Reshaping a nanobody against a bacterial nucleotide pyrophosphohydrolase

The starting design is a nanobody of 117 residues, modelled against a mostly helical surface of a bacterial nucleotide pyrophosphohydrolase. Every structure and binding verdict here comes from a computed prediction, not a measurement.

Target sequence: MRRRALHVHDLYDRLNLRLRGRTWTREEFMLGFTGDVGDLAKLVMAAEGAREVPGGRAALEHELADCLWSVLILAHHYGIGLEAAFHRTMDELDAAIGAQLNDADASRPPREDARQEPAP

Starting nanobody: EVQLVESGGGLVQPGGSLRLSCAASGGLSDVPALGWFRQAPGKEREFVAAINWFFGLTAYADSVKGRFTISADNSKNTAYLQMNSLKPEDTAVYYCAKLSSKGPGDWGQGTLVTVSS

The predicted pose of the binder on its target:
Amino acid sequence: MRRRALHVHDLYDRLNLRLRGRTWTREEFMLGFTGDVGDLAKLVMAAEGAREVPGGRAALEHELADCLWSVLILAHHYGIGLEAAFHRTMDELDAAIGAQLNDADASRPPREDARQEPAP
Amino acid sequence: EVQLVESGGGLVQPGGSLRLSCAASGGLSDVPALGWFRQAPGKEREFVAAINWFFGLTAYADSVKGRFTISADNSKNTAYLQMNSLKPEDTAVYYCAKLSSKGPGDWGQGTLVTVSS
Repeated sequence: MRRRALHVHDLYDRLNLRLRGRTWTREEFMLGFTGDVGDLAKLVMAAEGAREVPGGRAALEHELADCLWSVLILAHHYGIGLEAAFHRTMDELDAAIGAQLNDADASRPPREDARQEPAP
Repeated sequence: EVQLVESGGGLVQPGGSLRLSCAASGGLSDVPALGWFRQAPGKEREFVAAINWFFGLTAYADSVKGRFTISADNSKNTAYLQMNSLKPEDTAVYYCAKLSSKGPGDWGQGTLVTVSS
């Protein structure tokens, strides 16, 4: 994913240089990305029946991939190893949420007979 | 698929003010991030100002900071560029565009601003 994302980023930088004489700054990139998140929000709302969106599922797939691209490029701009950061963050959340779940169970009154629902 | 239409350009004296409008045909909800750009004769199109009205974020080119203000009115489906303390070097065709992380797109046709005595 990373190599392909960087290649497309290079193409956009070359295009912006030709059309505007410069590349997108990091701040301009981020402001543009907030717009892309807005477009994604519209597509999600349409998928849930809140709004009509042309292109349906294919448009949603494209915009999700596009938002992922923007996250990959931001990580590159700041020299962040995104895969390692993701796994570390997930491990931290797993531990923290697991502790919260254990605390919630310990605070509940004991049940005499807790029945499990059948597995699907 | 967004259609943007600029208006409000004209001739103004140095030190004067002008307000540009950018109307979005599908409404501003279709353009969460919007930018103003300008192109002087013989020059490349350059960034002026941007807004994400949903998050309340704004950005300005250094050359216009303190003089220009970008805003949006969702009830009128319109973004505005208030231009104060205008200088001859502000003379350009002004365009609005939809912003993405890839750059600007869905350009309007432009409105001419001339600052001359």

Numbering is sequential along each chain, with no antibody scheme. The nanobody's CDR3 loop, from Lys98 to Pro104, lies against the target's Trp24 and neighbouring helices, forming salt bridges with Asp39 and Asp66. CDR2 meets the target's Leu31 and Thr34, CDR1 reaches its Gly35, Gly38 and Lys42, and the framework rests on its Arg20 and Trp24. Each step makes substitutions in the running best, initially this design.

Problem: Would a variant with Ser29 to Asp and Ser101 to Asp outcompete the running best for the target?

Solution: No, it is predicted to lose. Ser29 in CDR1 only grazes the target's Lys42, but Ser101 in CDR3 sits against Phe29 and Phe33 and hydrogen bonds to Asp36 and Ser70. The variant has no reliable modelled placement. A carboxylate beside the target's Asp36 could be repelled, though either substitution may contribute.

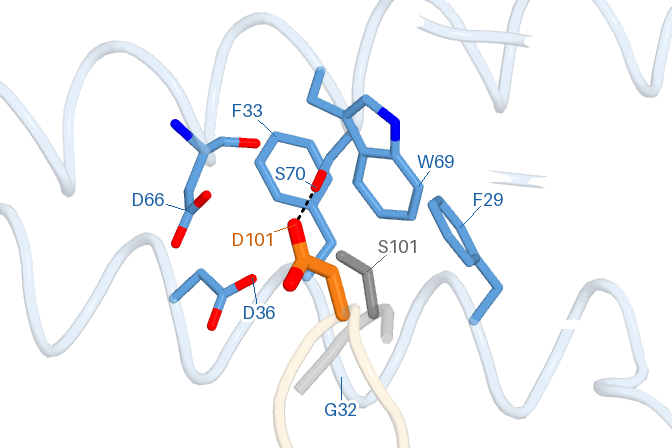
Ser101 to Asp near the target's Phe33, Asp36 and Ser70, with the old side chain gray, the new one orange and target residues blue. Each close-up shows one of several predicted models, with close polar atoms joined by dashes; the text goes by what most predictions agree on, which may be fewer bonds.

Problem: Is a variant with Asn52 to Leu and Lys102 to Arg a stronger binder than the running best?

Solution: No, it is predicted to be weaker. Asn52 in CDR2 hydrogen bonds to the target's Thr34, while Lys102 in CDR3 lies along Tyr12 and Trp69 and pairs with Asp66. Leucine has no side-chain hydrogen bonds to offer, and arginine keeps the charge but changes its shape. With no dependable model of the complex, both explanations remain tentative.

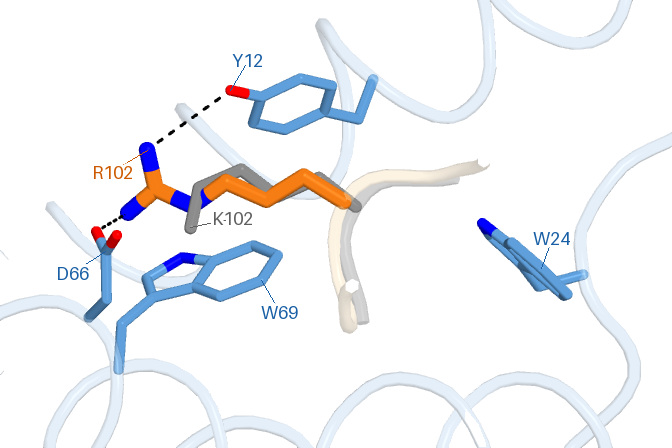
Lys102 to Arg, with the target's Tyr12, Asp66 and Trp69.

Problem: Is a variant with Leu99 to Arg and Pro104 to Gly a stronger or weaker binder than the running best?

Solution: Much weaker, by prediction. Both original CDR3 residues lean on the target's Trp24, and Pro104 also touches Arg20. The variant's placement is uncertain. Exchanging leucine for a charged side chain and proline for flexible glycine may strip away nonpolar contact and loosen the loop.

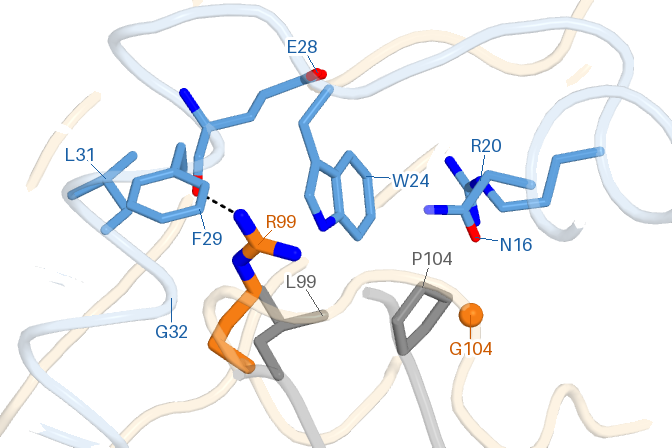
Leu99 to Arg and Pro104 to Gly, around the target's Arg20 and Trp24.

Problem: Suppose Leu99 to Phe and Ser101 to Arg were introduced. What would happen to binding?

Solution: It would probably weaken sharply. Leu99 rests on the target's Trp24, and Ser101 fits among Phe29, Phe33, Asp36 and Ser70. No convincing binding arrangement emerges for the variant. Arginine might seem a good partner for the target's Asp36, but both replacements add bulk, and crowding is a plausible cause.

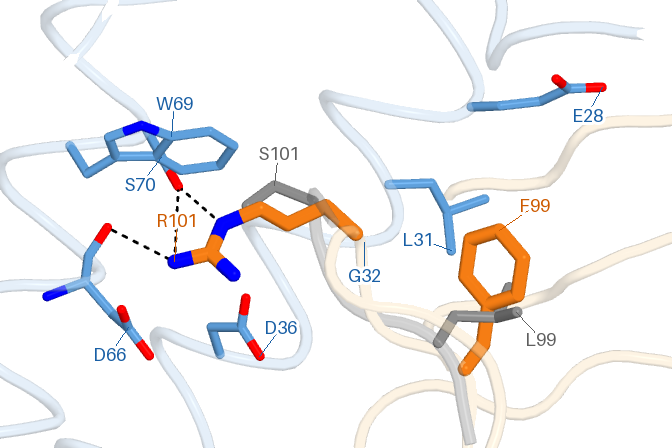
Leu99 to Phe and Ser101 to Arg, near the target's Leu31, Gly32 and Asp36.

Problem: Would a variant with Asn52 to Ser and Ser101 to Ala outcompete the running best?

Solution: Yes, plausibly it would. Ser52 keeps the hydrogen bond to the target's Thr34 with a shorter side chain. Ala101 gives up the hydroxyl's bonds to Asp36 and Ser70 but stays against Phe29 and Phe33. Its backbone still bonds to the target's Asp36 and now also to Trp24 and the backbone of Gly32. The smaller residues may let the loops settle closer, though neither is tested alone. Both are carried forward.

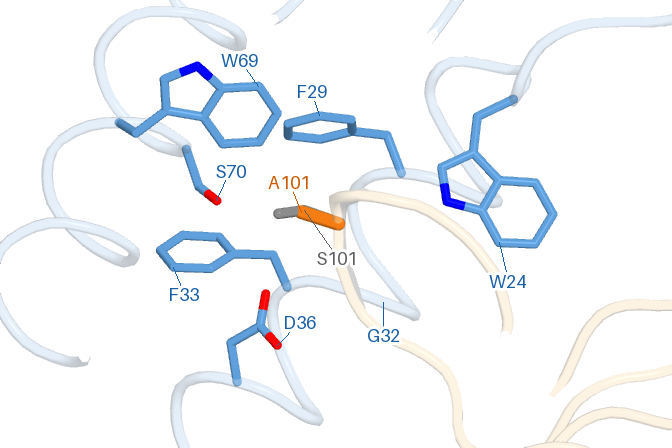
Ser101 to Ala, among the target's Trp24, Phe29, Gly32, Phe33 and Asp36.

Problem: Is a variant with Ser52 to Pro and Leu57 to Gln a stronger binder than the running best?

Solution: No, the prediction is weaker binding. Pro52 loses the hydrogen bond to the target's Thr34, and polar Gln57 only brushes Leu31, where leucine packs. The nanobody's Phe54 gains contact with the target's Gly38, while framework Glu44 leaves Arg20. CDR2 seems to surrender both a polar and a nonpolar hold.

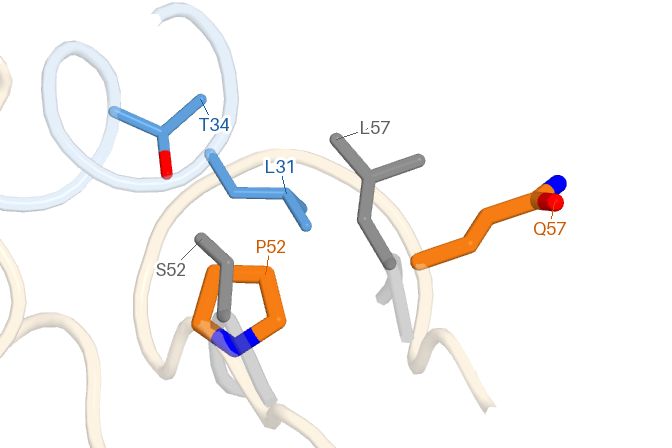
Ser52 to Pro and Leu57 to Gln, beside the target's Leu31 and Thr34.

Problem: Is a variant with Ala101 to Trp and Gly103 to Ile a stronger or weaker binder than the running best?

Solution: Far weaker, according to the prediction. Ala101 nestles against the target's Phe29 and Phe33, whereas Gly103, also in CDR3, hardly reaches Asn16 and Trp24. The variant cannot be placed with confidence. Tryptophan probably overfills the space that holds alanine, although isoleucine may contribute too.

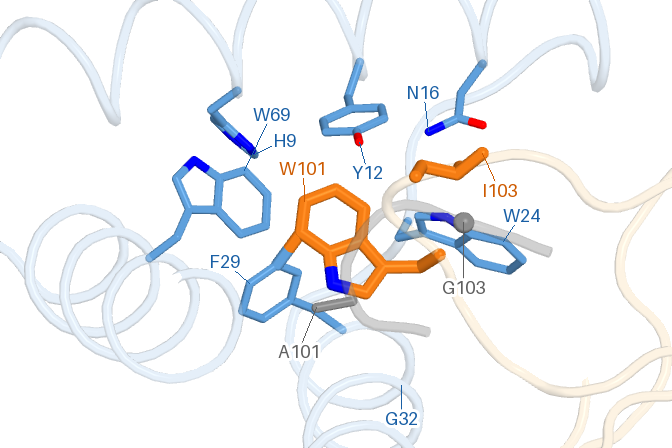
Ala101 to Trp and Gly103 to Ile, near the target's Asn16, Trp24, Phe29 and Trp69.

Problem: Suppose Ala59 to Leu and Gly103 to Lys were introduced. What would happen to binding?

Solution: It would likely improve. Ala59 in CDR2 scarcely meets the target's Leu31, but leucine reaches Glu27, Glu28 and Leu31. Lys103 lies against the target's Leu15, presumably using its hydrocarbon stem, where glycine offers almost nothing. Both appear to fill unused space, so the credit cannot be divided. Both join the running best.

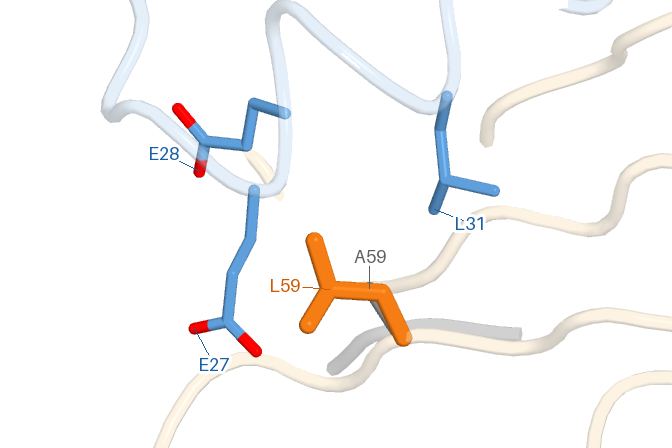
Ala59 to Leu, with the target's Glu27, Glu28 and Leu31.

Problem: Would a variant with Phe55 to Leu and Ser100 to Leu outcompete the running best?

Solution: No, it is expected to lose by a wide margin. Leu55 in CDR2 still touches the target's Thr34. Leu100 in CDR3 keeps the backbone bond to Trp24 but replaces serine's hydrogen bond to Asp36 with mere contact. Pressing a nonpolar group against that carboxylate may be costly, even though the nanobody's Leu99 gains contact with the target's Leu31 and Gly32.

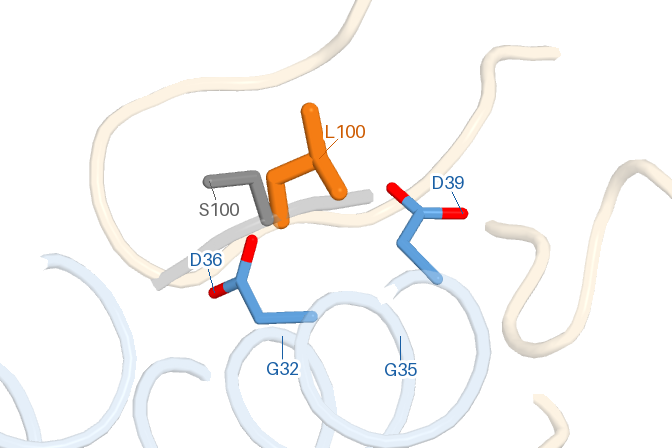
Ser100 to Leu, near the target's Gly32, Gly35, Asp36 and Asp39.

Problem: Is a variant with Ala101 to Val and Lys103 to Leu a stronger binder than the running best?

Solution: No, it is predicted to be much weaker. Val101 adds contact with the target's Trp69 but loses the backbone bond to Gly32, and Leu103 spreads over Leu15, Asn16 and Leu19. Meanwhile the nanobody's Leu99 and Ser100 lose their hold on the target's Trp24, and Lys102 leaves Trp69 while gaining a backbone bond to Trp24. The new contacts seem to come at the price of shifting CDR3.

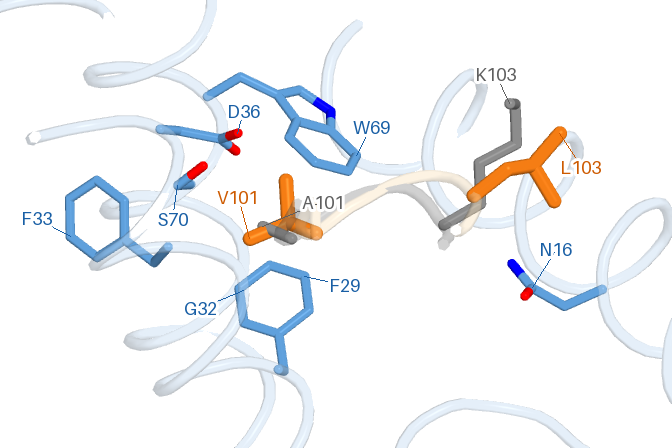
Ala101 to Val and Lys103 to Leu, with the target's Asn16, Gly32, Phe33 and Trp69.

Problem: Is a variant with Leu59 to Arg and Lys102 to Tyr a stronger or weaker binder than the running best?

Solution: Considerably weaker, as modelled. Arg59 forms a salt bridge with the target's Glu27 but leaves Glu28. Tyr102 hydrogen bonds to the target's His9 and His77 and lies among its aromatic residues, while Lys103 takes over the salt bridge to Asp66. However, the nanobody's Pro32, Phe37 and Leu57 lose contact with the target's Gly35, Trp24 and Leu31, respectively. Local gains may disturb the wider fit.

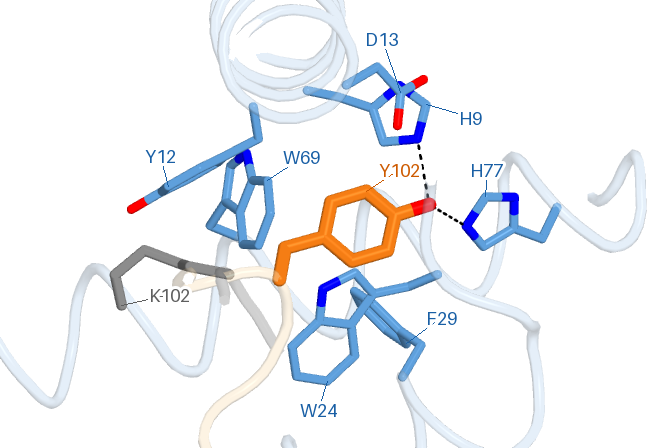
Lys102 to Tyr, among the target's His9, Tyr12, Trp69 and His77.

Problem: Suppose Pro32 to Lys and Ser100 to Phe were introduced. What would happen to binding?

Solution: It would probably weaken greatly. Pro32 in CDR1 lies against the target's Gly35 and Gly38, and Ser100 hydrogen bonds to Asp36. The variant finds no trustworthy placement. Glycines let a partner approach a helix closely, so lysine may lack room, and phenylalanine cannot replace serine's hydroxyl.

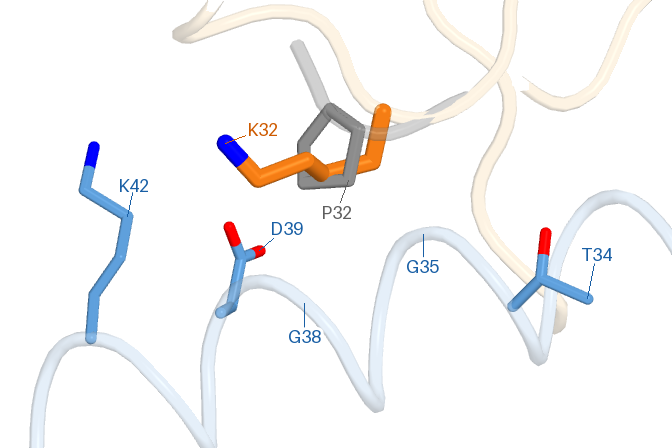
Pro32 to Lys, beside the target's Gly35, Gly38 and Asp39.

Problem: Would a variant with Ser29 to Tyr and Pro104 to Val outcompete the running best?

Solution: No, plausibly it would lose. In the running best, Ser29 hydrogen bonds to the target's Arg51, whereas tyrosine only skims Arg51 and Lys42. Val104 keeps proline's contact with the target's Trp24 but drops Arg20. Either loss could account for the decline.

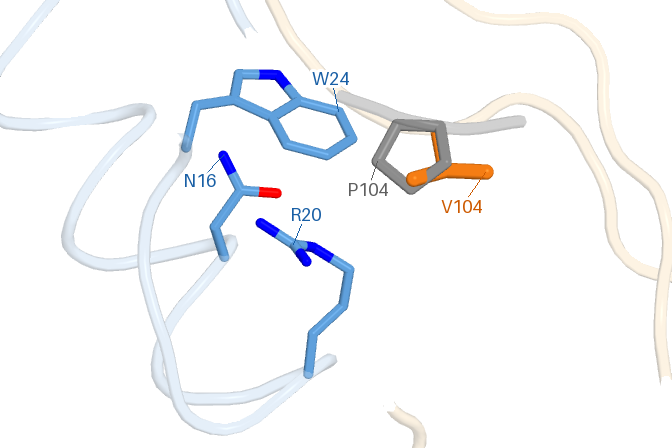
Pro104 to Val, with the target's Asn16, Arg20 and Trp24.

Problem: Is a variant with Ser100 to Thr and Pro104 to Ile a stronger binder than the running best?

Solution: No, it is computed to be far weaker. Thr100 retains a hydroxyl yet loses the bond to the target's Asp36. Ile104 adds Arg22 and Thr23 to proline's contacts. The nanobody's Ala50 gains the target's Leu31, but Glu44 leaves Arg20 and Leu59 leaves Glu28. Branched side chains, or the loss of proline's rigidity, may alter how the loop sits.

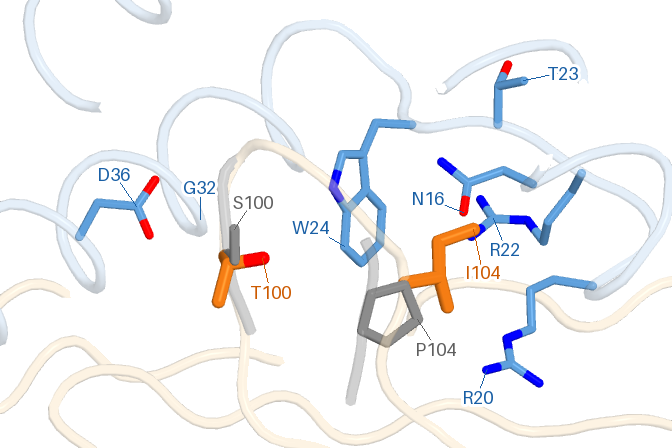
Ser100 to Thr and Pro104 to Ile, near the target's Arg20, Arg22, Trp24 and Asp36.

Problem: Is a variant with Val31 to Thr and Ala101 to Ser a stronger or weaker binder than the running best?

Solution: Neither, it is predicted to be about on par. Position 31 in CDR1 makes no lasting target contact with either residue. Ser101 regains its bonds to the target's Asp36 and Ser70, but the backbone bond to Gly32 goes, as does Ser100's bond to Asp36. The trade appears even, suggesting that small size matters more at position 101 than a hydroxyl. The running best stays unchanged.

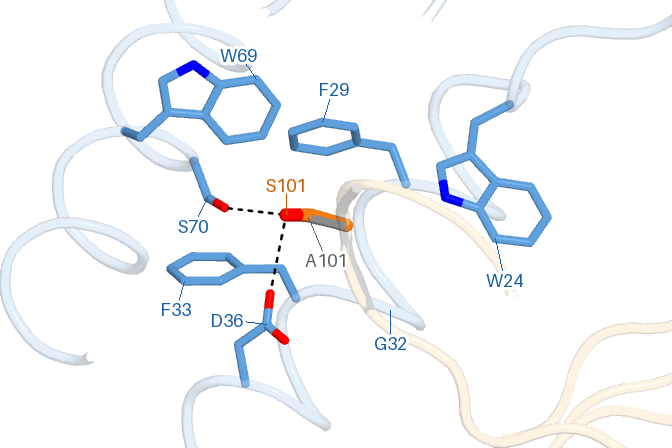
Ala101 to Ser, with the target's Gly32, Asp36 and Ser70.

Problem: Suppose Asp30 to Trp and Ala101 to Ile were introduced. What would happen to binding?

Solution: It would probably become much weaker. Asp30 in CDR1 forms salt bridges with the target's Lys42 and Arg51, which tryptophan cannot do. Isoleucine adds bulk where Ala101 meets the target's Phe29 and Phe33. Either could be harmful, and the modelled complex is too uncertain to show new contacts.

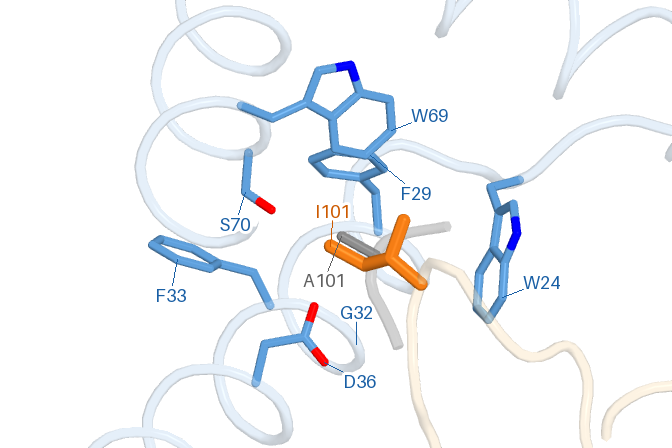
Ala101 to Ile, among the target's Phe29, Gly32, Phe33 and Trp69.

The overall best is the design from the eighth step, carrying Asn52 to Ser, Ala59 to Leu, Ser101 to Ala and Gly103 to Lys. Its interface is modelled with confidence, and it is predicted to bind far better than the start.

Final nanobody: EVQLVESGGGLVQPGGSLRLSCAASGGLSDVPALGWFRQAPGKEREFVAAISWFFGLTLYADSVKGRFTISADNSKNTAYLQMNSLKPEDTAVYYCAKLSAKKPGDWGQGTLVTVSS

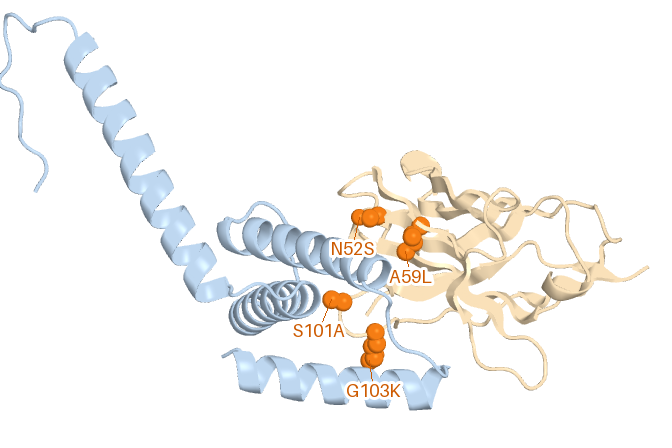
The whole final complex, with the target pale blue, the nanobody pale orange and side chains that differ from the start as orange spheres.

What does this target want? Since substitutions come in pairs, preferences at single positions are inferences. The predictions favor a closely fitted CDR3, with alanine or serine at 101 against the target's Phe29 and Phe33, and serine at 100 beside Asp36. Around these, they favor Leu99 and Pro104 on the target's Trp24, Lys102 paired with Asp66, and Lys103 along Leu15. The nanobody's Lys98, never varied, pairs with the target's Asp39.

In CDR2, the predictions favor a small hydrogen-bonding residue at 52 for the target's Thr34, and leucines at 57 and 59 over Leu31. In CDR1, they favor Ser29 and Asp30 facing the target's basic residues, and compact Pro32 against its glycines. They disfavor anything larger than serine at 100 or 101, replacing either of these prolines, and gaining local contacts at the expense of the surrounding fit.